Designing a minibinder against zinc finger protein 431

The target is zinc finger protein 431 from Elysia marginata, possibly just one domain of it. The site spans neighbouring fingers, taking in their helices, nearby strands and loops.

Target sequence: MRTHSGDNPYKCDVCGKTFRQSRSLTYHMRNHSGDKPYKCDVCGKSFSHASALTIHVIIHSGEKPYKCEVCGKGFSRGSVLSRHKKLHSGQEPYKCDLCGKEFSQKHRLNKHMRTFSCKN

The starting binder has 83 residues: PLPFSLEQLRAIVIAQAEKLRKENPDPSVEDVLSVQAVLVELFEVNGASRDDMMDLLEEFPERTMGNPSDEVYDRMYDRFFGN

Folding the sequences together gives this model.
């Protein structure tokens, strides 16, 4: 409900800025208090606005934090990294010398070579 | 999933500006800059050029504040692109 001409009835007691709505004053007061109620579940970083948290979560969706200690390749999930690391389990991958495609099993490389081989 | 195209980045800027307006209808310059800081992080991780980052960031004050003053843009440039 608006009660005055002038249209900015909510005033910050610290800096004197005025606002049209109480919500805006509430958010503004977080700049003075340092209150950051929106917390990232992935890394624990906190934000004063939900929109900032949303952007931050998008950044995480593009990260590959699970790094293979053998080759340095990054993965989005630990289960994918675990599966990838099995390629390093004391055996080298079977590699096509013509196209460079790698196989975890010799019989799959042999099938690749027999059927319709590499297209370069 | 990264990297986003320029059009996808612009769509994120627009959506987050709308989200900010709904949660905080009269945002101060400090409120706008705090959200822009996270947008800059997204743009940097995405590998956007400096020119594209400037263009995308300029839309945010316009969409979140009524008639932003030149001071808002000056503070934005100093904080994110200045020395």
């Amino acid at each position: 409900m608006r009660t005055h001409s002038g249209d900015n009835p909510y005033k910050c007691d610290v800096c004197g800025k005025t606002f049209r709505q109480s919500r805006s004053l509430t958010y503004h007061m977080r700049n003075h208090s340092g209150d950051k109620p929106y917390k990232c579940d992935v890394c624990g970083k906190s934000f004063s606005h939900a929109s900032a948290l949303t952007i931050h979560v998008i950044i995480h969706s593009g990260e590959k934090p699970y790094k293979c200690e053998v080759c340095g390749k990054g993965f989005s999930r630990g289960s994918v990294l675990s599966r990838h690391k099995k390629l390093h389990s004391g055996q080298e991958p079977y590699k096509c010398d013509l196209c460079g495609k790698e196989f975890s099993q010799k019989h799959r490389l042999n099938k690749h070579m027999r059927t319709f081989s590499c297209k370069n | 999933p990264l990297p986003f195209s320029l059009e996808q980045l612009r769509a994120i800027v627009i959506a987050q500006a709308e989200k900010l307006r709904k949660e905080n209808p009269d945002p101060s310059v400090e409120d706008v800059l705090s959200v822009q800081a996270v947008l800059v992080e997204l743009f940097e991780v995405n590998g956007a050029s400096r020119d594209d980052m400037m263009d995308l960031l300029e839309e945010f004050p316009e969409r979140t504040m009524g008639n932003p003053s030149d001071e808002v843009y000056d503070r934005m440039y100093d904080r994110f692109f200045g020395n």

The binder meets the site with its first two helices, the loop between them and its N-terminal tail. All structures and effects here are computed, with variants judged by interface scores rather than by experiment. Each variant is built on the best design so far, called the template, and compared with it. Changes always refer to binder residues.

1. What does L2→V + E30→R do to the starting design? Prediction: The variant is far inferior by the score, and no reliable complex emerges. In the template, the tail's L2 rests on target G62, while E30 in helix 2 forms a salt bridge with target K17. Arginine would face that lysine with a like charge, and valine has less reach than leucine. Either could contribute.

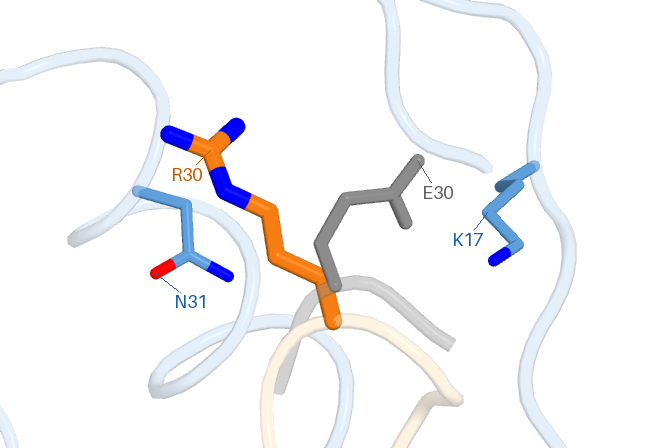
E30→R near target K17 and N31, with the old side chain gray, the new one orange and target residues blue. These views use one predicted model apiece and draw its polar contacts as dashes; the description keeps to bonds found in a majority of the models.

2. How does K19→V + P25→N fare? Prediction: By the score it is inferior. Valine keeps the lysine's contact with target A50 and S51, but asparagine in the connecting loop only grazes target Q21, where proline sat against it. Binder K22 also loses its backbone hydrogen bond to target R23, and binder E23 rearranges. Removing the rigid proline may loosen this loop.

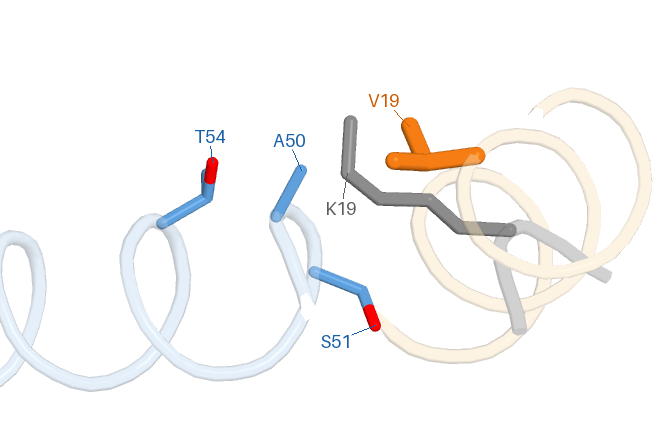
K19→V beside target A50, S51 and T54.

3. What follows from D26→E + S28→T, both in the connecting loop? Prediction: The variant is superior by the score and becomes the template. Glutamate keeps the aspartate's hold on target R20 and S24, adds hydrogen bonds to the Q21 backbone and to S24, and lies against F19. Threonine also meets target F19, whereas serine only brushed its neighbours. The extra carbon on each side chain probably fills this patch better, though their shares cannot be separated.

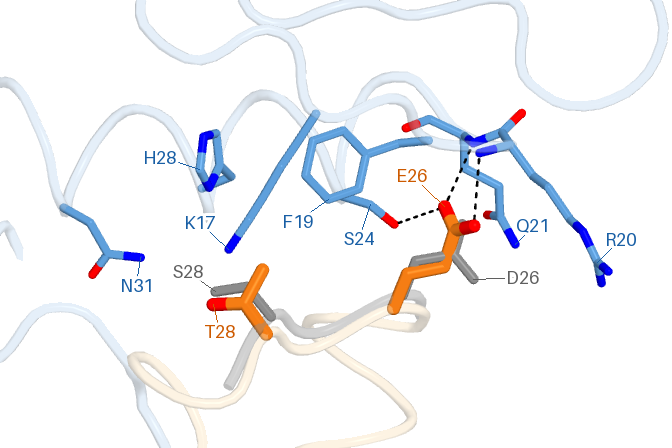
D26→E + S28→T among target K17, F19, R20, Q21, S24, H28 and N31.

4. What about T28→Q + L42→I? Prediction: This pair scores as far inferior, with no dependable pose. The template's T28 touches target F19, and its L42, in helix 2, lies on target I55 and I59. Glutamine is longer and more polar than threonine, while isoleucine branches closer to the backbone than leucine. Either might spoil a close fit.

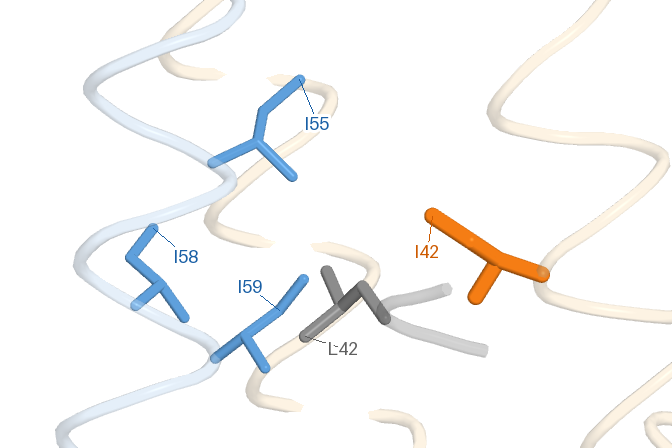
L42→I overlaid on the template's pose, with target I55, I58 and I59.

5. How does K19→A + E23→A in helix 1 compare? Prediction: The score is essentially unchanged, so the template stays. Position 19 gives up its contact with target A50 and S51 and its hydrogen bond to T54. Position 23 loses its hydrogen bonds to target Y27, A50 and S51 but still touches Y27. These polar contacts may contribute little overall, or new ones, from binder L2 to target G62 and binder Q16 to target S51, may compensate.

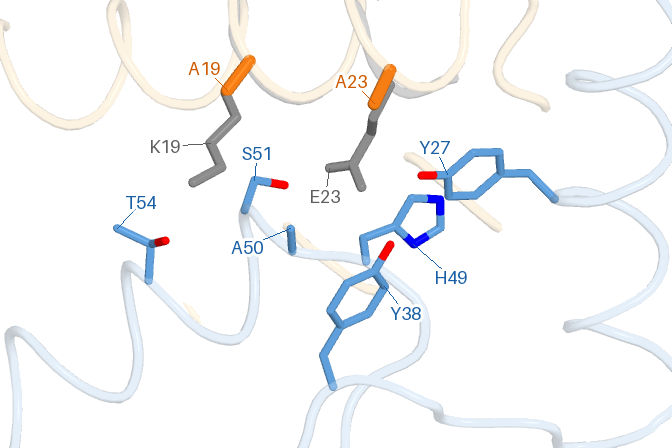
K19→A + E23→A near target Y27, Y38, H49, A50, S51 and T54.

6. What is the effect of F4→Y + E26→L? Prediction: The score marks it as far inferior, and the binder finds no convincing placement. Leucine cannot make the side-chain hydrogen bonds that glutamate offers the target's R20 to S24 stretch, a plausible cause. Tyrosine also adds a polar hydroxyl to the tail residue that rests on target I58.

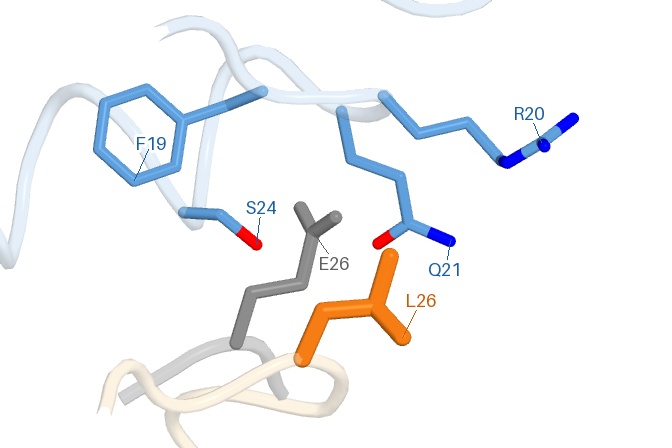
E26→L beside target F19, R20, Q21 and S24.

7. Where does N24→R + E30→A lead? Prediction: It gives a far inferior score and no trustworthy complex. In the template's loop, N24 sits against target Y27 and hydrogen-bonds to H49, a spot where arginine may be too bulky. Alanine at 30 also removes the charge that pairs with target K17.

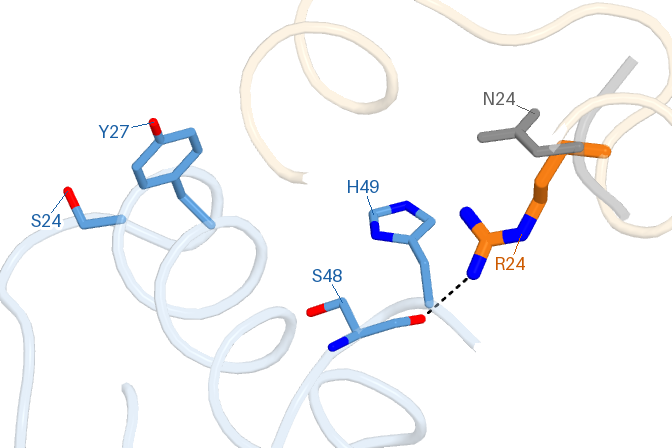
N24→R near target S24, Y27, S48 and H49.

8. How does E23→V + E26→D turn out? Prediction: The variant is far inferior by the score. Valine retains only the contact with target Y27, much as alanine did. Aspartate keeps backbone-mediated hydrogen bonds with target R20 and S24 but no longer reaches F19 or Q21. Since variant 5 tolerates a similar loss at 23, the shorter acid at 26 is the likelier cause, although valine's poor fit to helices may matter too.

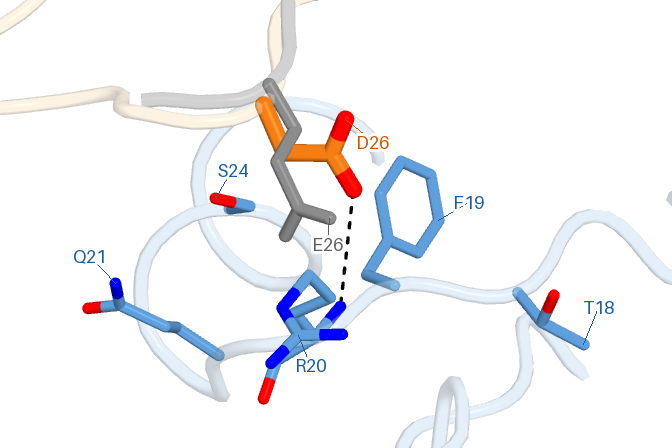
E26→D with target T18, F19, R20, Q21 and S24.

9. What happens with P3→S + E23→N? Prediction: The result is far inferior by the score, without a settled pose. The template's P3 makes no lasting target contact, though it may stiffen the tail. Asparagine is probably too short to copy the hydrogen bonds of E23 to target Y27 and S51, but alanine lacks them too, so lost contacts alone do not explain the drop.

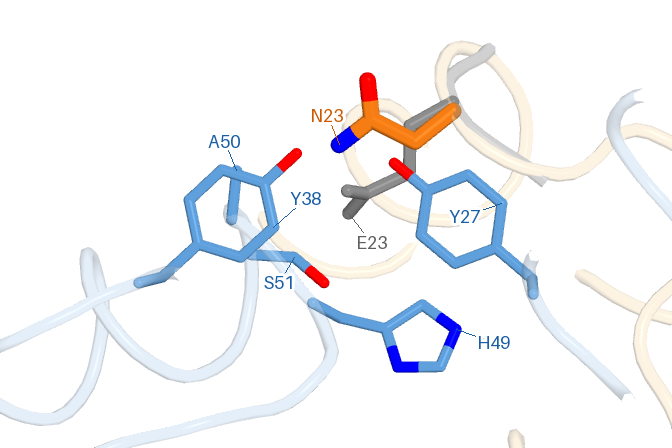
E23→N overlaid on the template's pose, with target Y27, Y38, H49, A50 and S51.

10. How does the binder respond to L20→V + E26→K? Prediction: Its score is far inferior, and no reliable arrangement is found. Lysine puts a positive hydrogen-bond donor where glutamate accepts bonds from the target backbone, right beside the positive target R20. In helix 1, valine may also fall short of target H49, which L20 touches.

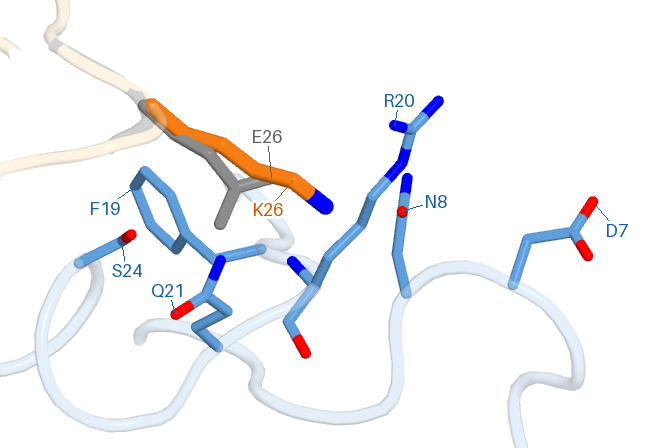
E26→K overlaid on the template's pose, with target D7, N8, F19, R20, Q21 and S24.

11. What comes of E23→D + D31→N? Prediction: Though chemically conservative, the pair is far inferior by the score and yields no credible complex. The template's D31, in helix 2, hydrogen-bonds to target N31 and touches H49. Asparagine removes its charge and swaps an acceptor for a donor, while aspartate at 23 shortens the reach toward target Y27 and S51. The cause remains unresolved.

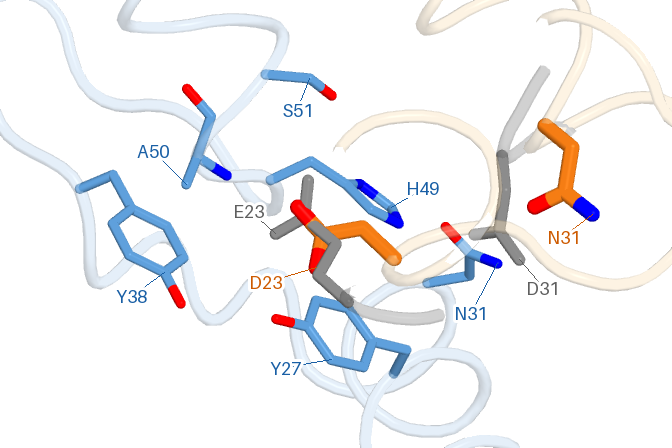
E23→D + D31→N overlaid on the template's pose, with target Y27, N31, Y38, H49, A50 and S51.

12. What does T28→I + E41→Q bring? Prediction: The variant is level with the template by the score and is not kept. Isoleucine preserves the contact with target F19 and adds K17. Glutamine in helix 2 loses the salt bridge to target K45, and the bridge from binder E30 to target K17 disappears too. Extra nonpolar contact may offset these losses, or the bridges may count for little.

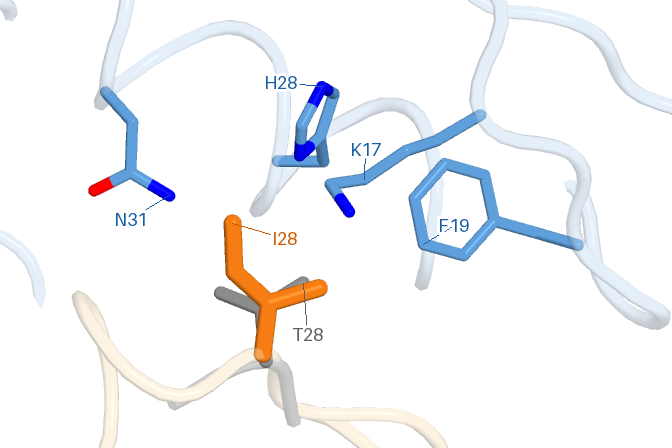
T28→I near target K17, F19, H28 and N31.

13. How does K19→A + V45→R perform? Prediction: By the score it is superior, and both changes enter the template. Valine in helix 2 scarcely reached target I59, whereas arginine lies along it and forms a salt bridge with target E63. Alanine at 19 surrenders the hydrogen bond to target T54. Binder L2 regains target G62, and binder E41 trades its bridge to target K45 for contact with I59. Arginine's length and charge are the likely benefit, though no variant tests it alone.

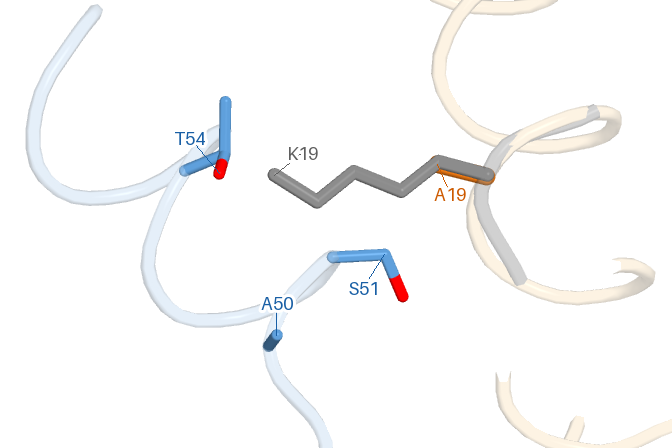
K19→A beside target A50, S51 and T54.

14. What results from E41→F + R45→Y in helix 2? Prediction: The score is far inferior. Tyrosine still touches target I59 but cannot form the salt bridge with E63, and phenylalanine only skims target K45 and I59. The binder shifts, its I12 leaving target I58 and its V35 leaving target A52. Bulky rings seem poorly suited to this partly charged edge.

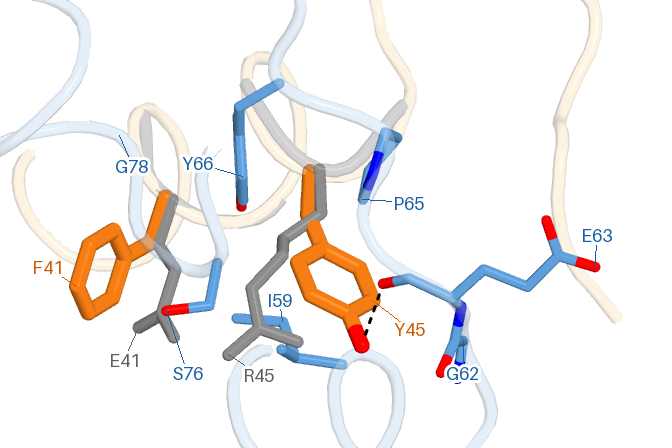
E41→F + R45→Y, with the template overlaid on the new pose, near target I59, G62, E63, P65, Y66, S76 and G78.

15. How does L2→P + N24→D measure up? Prediction: It is inferior by the score. Proline loses the tail's grip on target I59, G62 and E63. Aspartate keeps the contact with target Y27 and the hydrogen bond to H49, but nearby, binder E23 loses a hydrogen bond to target S51 and binder V35 leaves H49. The detached tail residue, the added charge or both may be responsible.

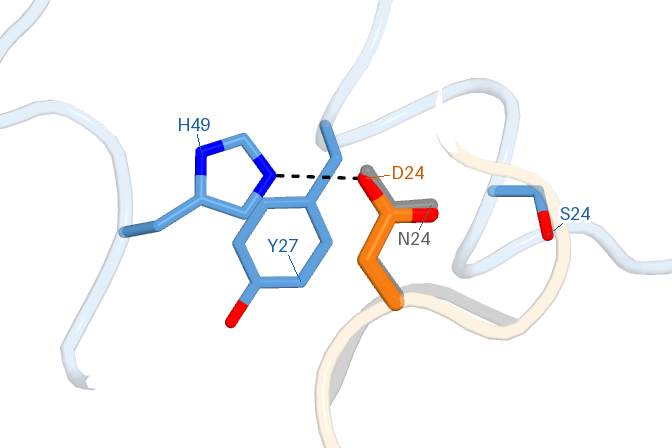
N24→D with target S24, Y27 and H49.

16. What does E23→R + L42→F do? Prediction: The variant ranks as far inferior by the score, lacking any dependable pose. Arginine reverses the charge of a residue that accepts hydrogen bonds around target Y27, A50 and S51. Phenylalanine may crowd target I55 and I59, where leucine fits.

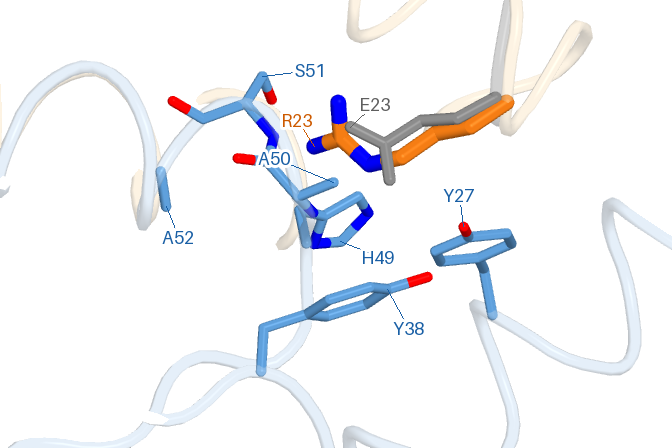
E23→R overlaid on the template's pose, with target Y27, Y38, H49, A50, S51 and A52.

The best design overall is variant 13, carrying K19→A + D26→E + S28→T + V45→R. It is far superior to the start by the score, and its interface is predicted with confidence.

Final sequence: PLPFSLEQLRAIVIAQAEALRKENPEPTVEDVLSVQAVLVELFERNGASRDDMMDLLEEFPERTMGNPSDEVYDRMYDRFFGN

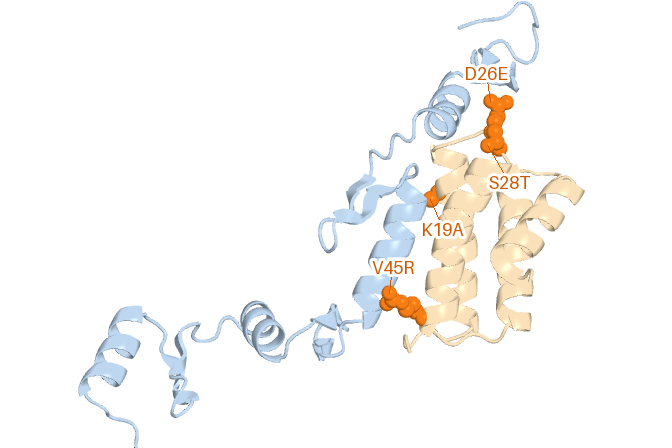
The final complex, with the target pale blue, the binder pale orange and side chains that differ from the start as orange spheres.

What does this target want from a binder? The predictions favor nonpolar side chains along the target helix bearing I55, I58 and I59, supplied by binder L2, F4, I12, V38, L39 and L42, with L20 and V35 against target H49. At the end of that helix they favor a long, positive residue at binder 45 to reach target E63. In the connecting loop they favor glutamate at 26 for the target's F19 to S24 stretch, and threonine or isoleucine at 28 against F19. Binder N24, P25, E30 and D31 are best retained, while position 19 can be small.

Position 23 tolerates alanine in one pairing, but valine, asparagine, aspartate and arginine all appear in far inferior variants. The predictions also disfavor shortening, neutralizing or reversing the acid at 26, placing aromatic rings at 41, 42 or 45, and swapping interface leucines for valine, isoleucine or proline. Because every variant pairs its changes, these preferences for individual positions remain inferences.